Scientist: The site on this GerMN domain-containing protein from Caudoviricetes sets hydrophobic side chains among acids, bases and hydroxyls. How does an antibody Fv cover the greasy parts while satisfying the polar ones? Here are the sequences, with VH and VL each numbered sequentially.

Target: MIKLENTIKVFVPVTNNDGVKVDLNPEIKAALTVIGGATTYSARGNWVDDNKLYTDNINVIQFNTMDFNKDTTRVISDLVHSIFIKAEQLAVSVEINGVLYILESTEDIKELF

Starting Fv: VH: QVQLQQSGAELMKPGASVKISCKATGYTFTNYFMAWVKQRPGHGLEWIGEIDIGKGKTNYNEKFKGKATFTADTSSNTAYMQLSSLTSEDSAVYYCARNVANLYTFDYWGQGTTLTVSS VL: DIQMTQTTSSLSASLGDRVTISCRASQDIRYFVNWYQQKPDGTVKLLIYYTSHLMSGVPSRFSGSGSGTDYSLTISNLEQEDIATYFCQQYWKKPATFGGGTKLEIK

Predicted structure:
Amino acid sequence: MIKLENTIKVFVPVTNNDGVKVDLNPEIKAALTVIGGATTYSARGNWVDDNKLYTDNINVIQFNTMDFNKDTTRVISDLVHSIFIKAEQLAVSVEINGVLYILESTEDIKELF
Amino acid sequence: QVQLQQSGAELMKPGASVKISCKATGYTFTNYFMAWVKQRPGHGLEWIGEIDIGKGKTNYNEKFKGKATFTADTSSNTAYMQLSSLTSEDSAVYYCARNVANLYTFDYWGQGTTLTVSS
Amino acid sequence: DIQMTQTTSSLSASLGDRVTISCRASQDIRYFVNWYQQKPDGTVKLLIYYTSHLMSGVPSRFSGSGSGTDYSLTISNLEQEDIATYFCQQYWKKPATFGGGTKLEIK
């Protein structure tokens, strides 16, 4: 029996603001070289702004790891940077062991990783 | 298509002030920071500072406090940098650049504005 | 402030060559490095972010690597369009700072 005690979820919009598909395959491949495996599933994000309901299609990339070491943090940080750049996001959501973090800056990335 | 269009070259005398504009098109202007960068001949690039367009909050490199002032006009999608009390040390090319999500990662740059300060 | 040092200010190479441009930080910057290309006409383009990630549309002959204080940009199979000045930039600590640049010329 192999026990993977850490769960990391990264939340990725399916398309950028122009409707272009977000391709994170290089970053996912790099992360899997270190972490070994991930499960990706579709989800729908919902929020309210100015009393209007907004929805968004997202992919959740779930990593399960034994250790949360410097190599794991580096490849997840790679992925977060690419979500900001490729998906043109103002914020990136990451869940670590059930705690959701909303990252909005370099300082937030540094604090978490 | 993100585009940053800067105002034209300036020839100024010492002691004067100048205001350089940067008009943004192709994205939601208020959702990003605008950075300003200085390049002197034979020197590298220097980050002057940035403005959070949506909140109006400015953040200056300590080296440029009192020299540079950032403003923005959200109705015209235009950011401005004013340089005061000009000296020959202010002669440079100045760029505006879009800062991605406060990551100090400048994904789109203006064409540059050449400032010459001479007596 | 974190100093970024590009000790090679100018570099000449032949078409098809592999060139490496080095950048050294005055302290550990934990991969928080971007690379920019400035063409002779002054046009600036982000090539690489977070040490090694290529921007969309950047040819695969460009690559970035490094860790700690030492980072590099490598151009394999050098082409005429690669004539430019290349700058590294750290964003680990405010203020963001740039290297002095490395001008690349083709023989």
């Amino acid at each position: 029996m192999i026990k993977l005690e850490n769960t990391i979820k990264v939340f990725v919009p399916v398309t950028n603001n122009d409707g272009v598909k977000v391709d994170l395959n290089p970053e996912i491949k790099a992360a899997l070289t270190v972490i070994g495996g991930a499960t990706t599933y579709s989800a729908r994000g919902n929020w309210v702004d100015d009393n209007k309901l907004y929805t968004d299609n997202i992919n959740v990339i779930q990593f399960n790891t034994m250790d949360f070491n410097k190599d794991t943090t580096r490849v997840i940080s790679d992925l977060v940077h690419s979500i900001f750049i490729k998906a043109e996001q103002l914020a990136v959501s990451v869940e670590i062991n059930g705690v959701l973090y909303i990252l909005e800056s370099t300082e937030d990335i540094k604090e978490l990783f | 298509q993100v585009q940053l269009q800067q105002s034209g070259a300036e020839l100024m005398k010492p002691g004067a002030s100048v205001k350089i504009s940067c008009k943004a098109t192709g994205y939601t202007f208020t959702n990003y920071f605008m950075a300003w960068v200085k390049q002197r001949p034979g020197h590298g690039l220097e980050w002057i500072g940035e403005i959070d367009i949506g909140k109006g909050k400015t953040n200056y490199n300590e080296k440029f406090k009192g020299k540079a002032t950032f403003t923005a006009d959200t109705s015209s999608n235009t950011a401005y940098m004013q340089l005061s009390s000009l000296t020959s040390e202010d002669s440079a090319v100045y760029y505006c650049a879009r800062n991605v999500a406060n990551l100090y990662t400048f994904d789109y740059w203006g064409q540059g504005t050449t400032l010459t300060v001479s007596s | 402030d974190i100093q970024m040092t590009q000790t090679t200010s100018s570099l000449s190479a032949s078409l098809g060559d592999r060139v490496t441009i080095s950048c050294r930080a005055s302290q550990d910057i934990r991969y928080f490095v971007n690379w920019y290309q400035q063409k002779p006409d002054g046009t600036v383009k982000l090539l690489i972010y977070y040490t090694s990630h290529l921007m969309s549309g950047v040819p695969s002959r460009f690559s970035g690597s490094g860790s700690g204080t030492d980072y590099s940009l490598t151009i394999s199979n050098l082409e005429q369009e690669d004539i430019a000045t290349y700058f590294c930039q750290q964003y680990w600590k405010k203020p963001a700072t740039f290297g002095g640049g490395t001008k690349l010329e083709i023989k």

Colleague: Every structure, and every gain, loss or tie, is a computational estimate, not a measurement. Initially, CDR-H3 lies against target F84, I85, S105 and T106, while VL aromatics cover the helix around target H81 and reach target K110.

Scientist: The first round makes VH N31R in CDR-H1 and VH N102S in CDR-H3. What happens?

Colleague: The pair ranks higher and becomes the reference. VH residue 31 trades packing on target L90 for a hydrogen bond to target N17. Serine keeps asparagine's contact with target S105 and its backbone pairing with target T106, adding another bond there. VH Y32 and F33 also engage target E88 and L90, respectively. Either change could be responsible.

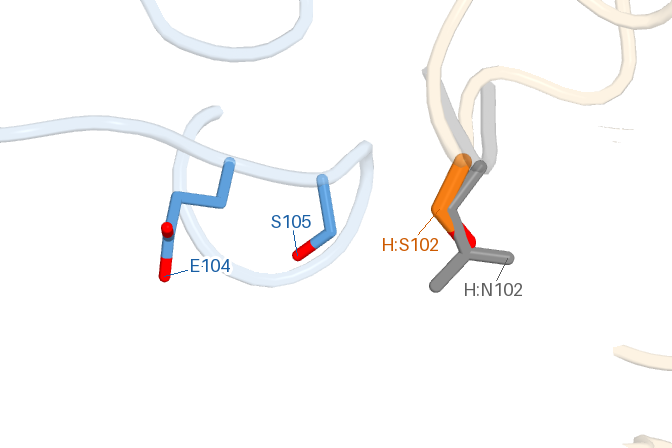
VH N102S near target E104 and S105, with the old side chain gray, the new one orange and target residues blue. These views use one predicted model apiece and draw its polar contacts as dashes; a bond that most other predictions lack is treated as absent in the text.

Scientist: What about VH R98H in CDR-H3, VL Y50W in CDR-L2 and VL Y91F in CDR-L3?

Colleague: Predicted binding is greatly reduced, so the reference stays. Histidine, shorter and mostly neutral, loses arginine's salt bridge to target E88. Both VL replacements still pack, but residue 50 loses its hydrogen bond to target S77, and residue 91 its bond to target H81. The polar losses are plausible causes, though inseparable here.

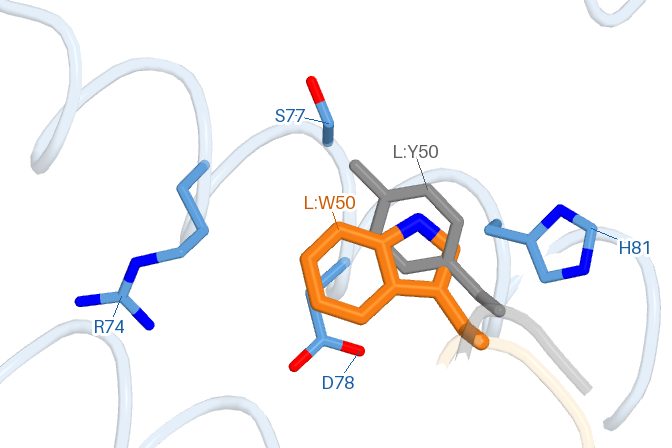
VL Y50W beside target R74, S77, D78 and H81.

Scientist: And VH Y32F alone, in CDR-H1?

Colleague: It is superior by the score and is carried forward. The ring still rests on target E88 without the hydroxyl's hydrogen bond, and VH V100 regains a contact with target F84. Perhaps that bond barely repays the cost of stripping water from its partners.

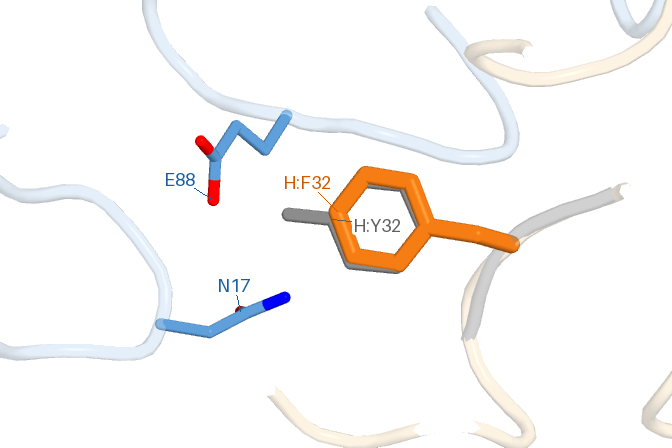
VH Y32F with target N17 and E88.

Scientist: Next come VH V100P and L103I in CDR-H3, with VL K93D in CDR-L3.

Colleague: Predicted binding is essentially unchanged, and none is kept. Proline retains valine's packing on target F84 and I85 but not E88. Isoleucine stays on target F84, exchanging target T106 for S105. Aspartate forms a salt bridge with target K110, which lysine only grazes, but hydrogen bonds elsewhere disappear, possibly offsetting it.

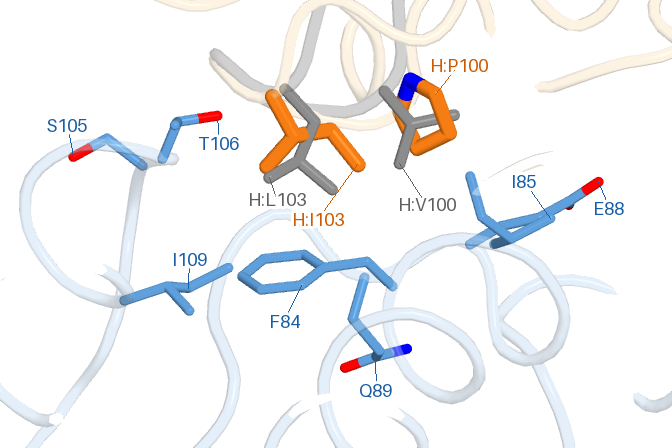
VH L103I and V100P near target F84, I85, E88, S105 and T106.

Scientist: How does VH V100S with VL Y91F fare?

Colleague: It ranks far lower and is dropped. Serine scarcely reaches target F84 and I85, which valine covers, and phenylalanine again cannot hydrogen-bond to target H81. A small polar residue probably suits that hydrophobic patch poorly, although the two effects are mixed.

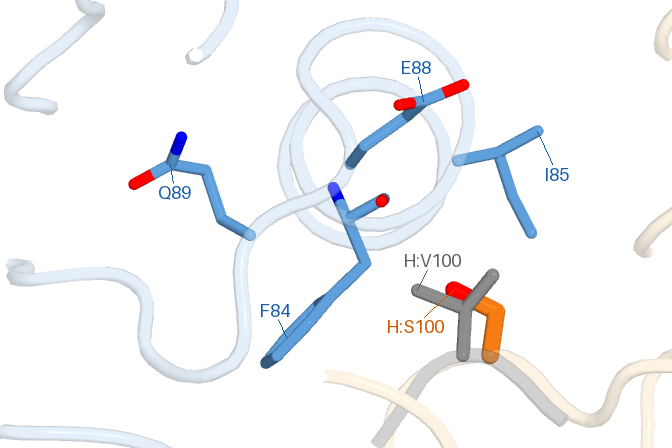
VH V100S facing target F84, I85, E88 and Q89.

Scientist: Suppose VH L103I and Y104W, both in CDR-H3, accompany VL Y91F.

Colleague: That is predicted to bind worse, so the reference holds. Isoleucine shifts as before, and tryptophan simply takes over tyrosine's contact with target T106. VL F91 loses both the bond to target H81 and the packing on target T106. Every design containing VL Y91F so far ranks lower, but always with other changes present.

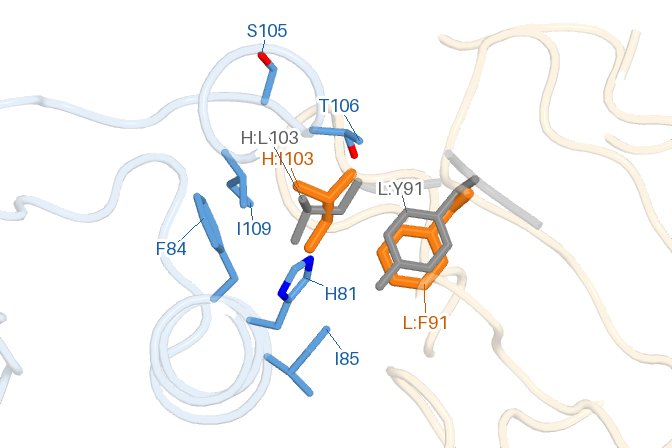
VH L103I and VL Y91F around target H81, F84, S105 and T106.

Scientist: What does VH L103I do by itself?

Colleague: It ranks about level and is not adopted. It again keeps target F84 and swaps target T106 for S105, with a few contacts lost elsewhere. Either branched hydrophobe seems acceptable, which points to the other changes in the previous round.

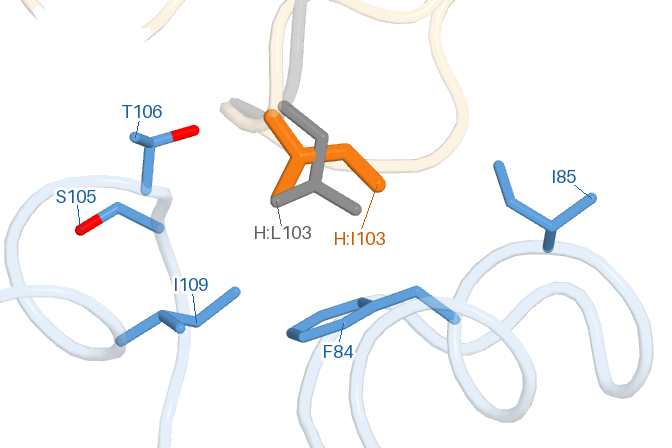
VH L103I among target F84, I85, S105, T106 and I109.

Scientist: And VH S102W?

Colleague: It is far inferior by the score and is discarded. Tryptophan preserves serine's contacts with target S105 and T106, but VH V100 loses target I85 and VH L103 loses target T106. The bulky ring may displace the loop from its neighbouring contacts.

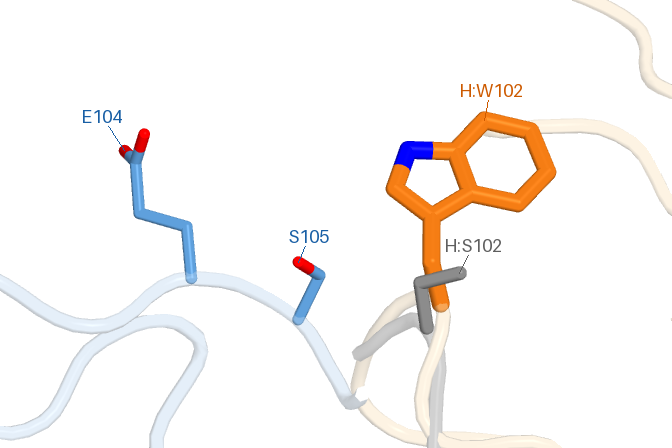
VH S102W next to target E104 and S105.

Scientist: This round makes VL Y49I, in the framework.

Colleague: Predicted binding is sharply reduced, so tyrosine stays. It packs on target S82 and I85 and hydrogen-bonds to S82, whereas isoleucine touches only I85. This framework position apparently needs reach and a polar tip, beyond hydrophobicity alone.

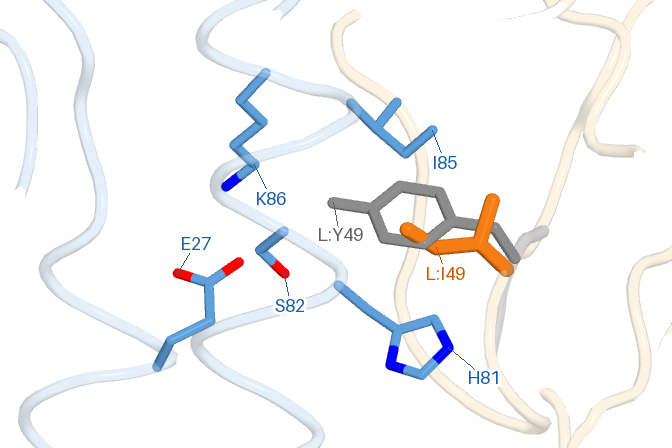
VL Y49I with target H81, S82, I85 and K86.

Scientist: What if VH L103I joins VL H53N in CDR-L2 and VL W92Y in CDR-L3?

Colleague: The trio is predicted to bind better and becomes the reference. Isoleucine makes its usual shift. Asparagine keeps histidine's hydrogen bond to target D78 but gives up target E27. Tyrosine matches tryptophan's packing and backbone bond to target K110, and VL F32 gains target I109. Since VH L103I alone is neutral, the VL changes probably contribute, but the contacts don't clearly explain the gain.

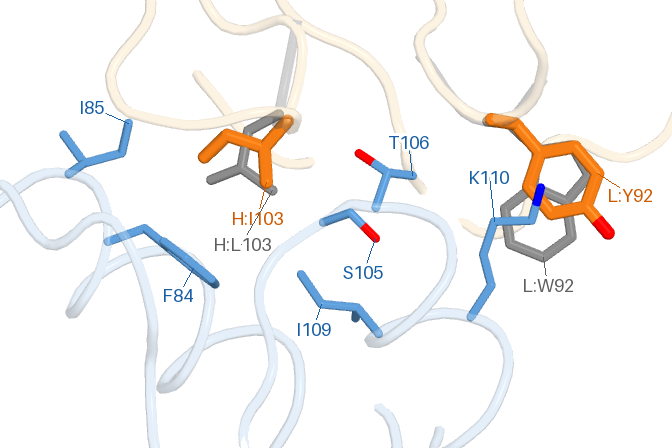
VH L103I and VL W92Y near target F84, S105, I109 and K110.

Scientist: Then VH R31D, VL R30P in CDR-L1, and VL Y92H?

Colleague: They rank lower, leaving the reference intact. Aspartate still hydrogen-bonds to target N17 but loses arginine's packing there, and histidine keeps the contacts with target K110. Proline has no donor to replace VL R30's bonds to the backbone of target K110 and F113, the most conspicuous loss and a possible cause.

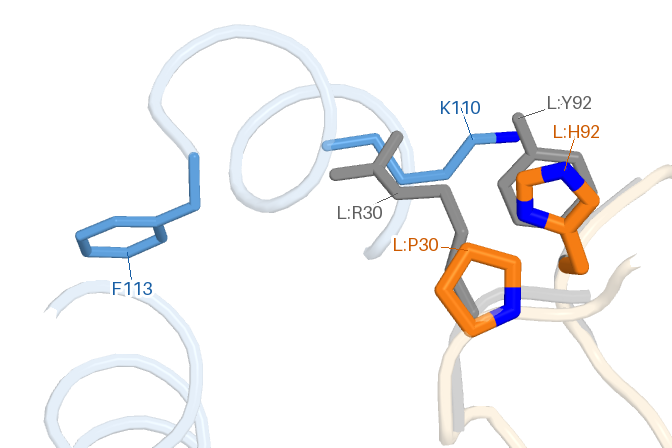
VL Y92H and R30P beside target K110 and F113.

Scientist: How about VH F32W, VH S102A and VL Y50R?

Colleague: The combination is predicted to bind much worse and is set aside. Tryptophan stays on target E88, while alanine loses one bond to target T106. Arginine keeps tyrosine's bond to target S77 and adds a salt bridge to target D78, but no longer packs on target R74. Several other packing contacts vanish too, so a new ion pair is no guarantee.

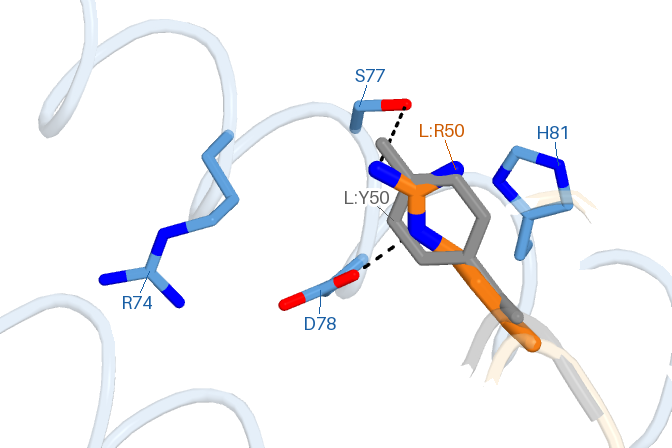
VL Y50R among target R74, S77, D78 and H81.

Scientist: And VH A101S in CDR-H3 with VL M55Y in CDR-L2?

Colleague: The ranking hardly moves, and the reference stands. Serine stays on target F84 and replaces alanine's packing on target L90 with a hydrogen bond to its backbone. Tyrosine covers target I85 as methionine does. These look like even exchanges.

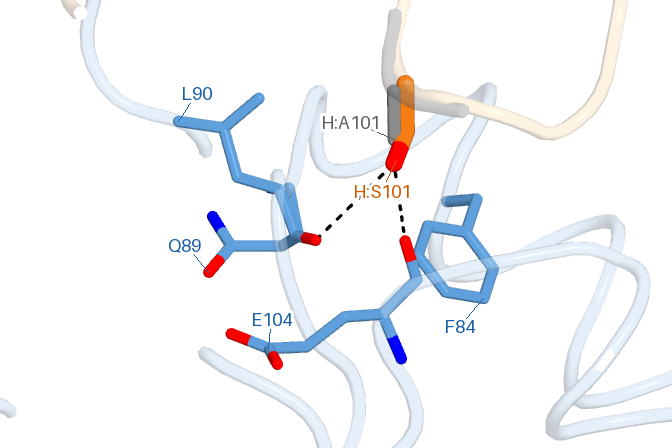
VH A101S near target F84, Q89, L90 and E104.

Scientist: What follows from VH S102E with VL Y50S?

Colleague: The pair is inferior by the score and is not retained. Glutamate keeps serine's contacts. VL S50 hydrogen-bonds to target D78 and touches H81, but loses tyrosine's bond to target S77 and its broad coverage of the helix. That lost surface is a likely cost, though glutamate may share the blame.

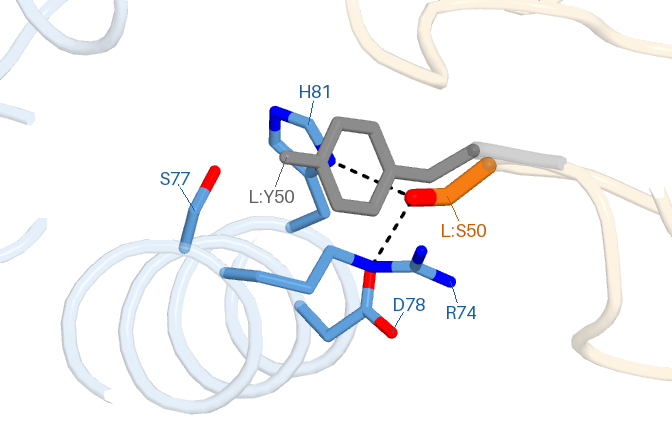
VL Y50S facing target R74, S77, D78 and H81.

Scientist: Now VH A101S is paired with VL Y91P.

Colleague: Predicted binding stays about the same, and neither is taken up. Serine keeps alanine's packing and bonds to the backbone of target L90 and E104. Proline gives up tyrosine's packing and its bond to target H81, but makes a backbone bond to target T106. The new bonds may compensate, so the H81 bond is not indispensable in every setting.

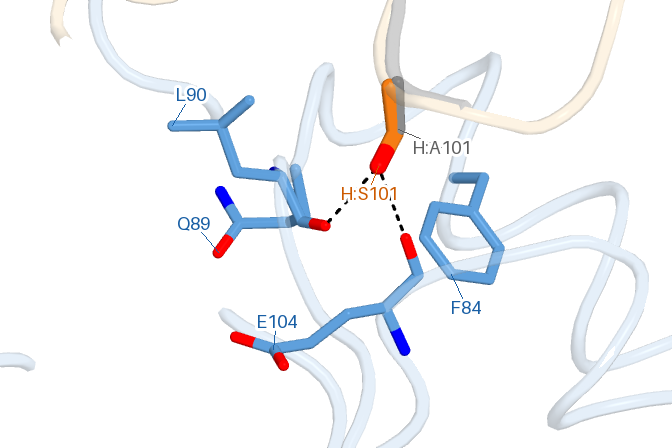
VH A101S with target F84, Q89, L90 and E104.

Scientist: And VH S102D alone?

Colleague: It roughly ties, so serine remains. Aspartate keeps the packing on target S105 and the backbone pairing with target T106, while losing the additional bond and approaching negatively charged target E107. Beside tryptophan's result, this suggests size matters more than charge here.

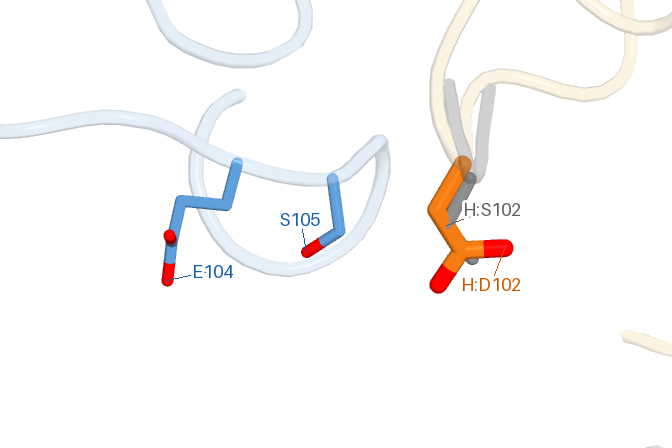
VH S102D beside target E104 and S105.

Scientist: Which design is best overall?

Colleague: The round ten reference, which ranks far higher than the start and has a confidently predicted interface. It carries VH N31R, Y32F, N102S and L103I, plus VL H53N and W92Y.

Final Fv: VH: QVQLQQSGAELMKPGASVKISCKATGYTFTRFFMAWVKQRPGHGLEWIGEIDIGKGKTNYNEKFKGKATFTADTSSNTAYMQLSSLTSEDSAVYYCARNVASIYTFDYWGQGTTLTVSS VL: DIQMTQTTSSLSASLGDRVTISCRASQDIRYFVNWYQQKPDGTVKLLIYYTSNLMSGVPSRFSGSGSGTDYSLTISNLEQEDIATYFCQQYYKKPATFGGGTKLEIK

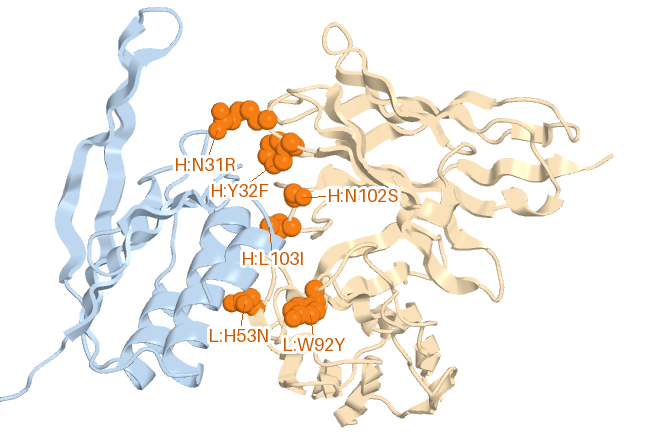
The whole final complex, with the target pale blue, the binder pale orange and side chains that differ from the start as orange spheres.

Scientist: So what does this target want from a binder?

Colleague: The predictions favor hydrophobic side chains at VH 100 and 103 over target F84 and I85, and a compact residue at VH 102, whose backbone pairs with target T106. They prefer phenylalanine to tyrosine at VH 32 against target E88, and tyrosine at VL 49 to reach target S82.

With less certainty, because the changes come in groups, they favor tyrosines at VL 50 and 91 along the H81 helix, and arginines at VH 98 for target E88 and VL 30 for the target's C-terminal backbone. The best design also uses VH R31 at target N17, VL N53 at target D78 and VL Y92 on target K110.

The predictions argue against tryptophan at VH 102 and isoleucine at VL 49, and more tentatively against serine at VH 100, phenylalanine at VL 91, and giving up broad packing for a single polar bond.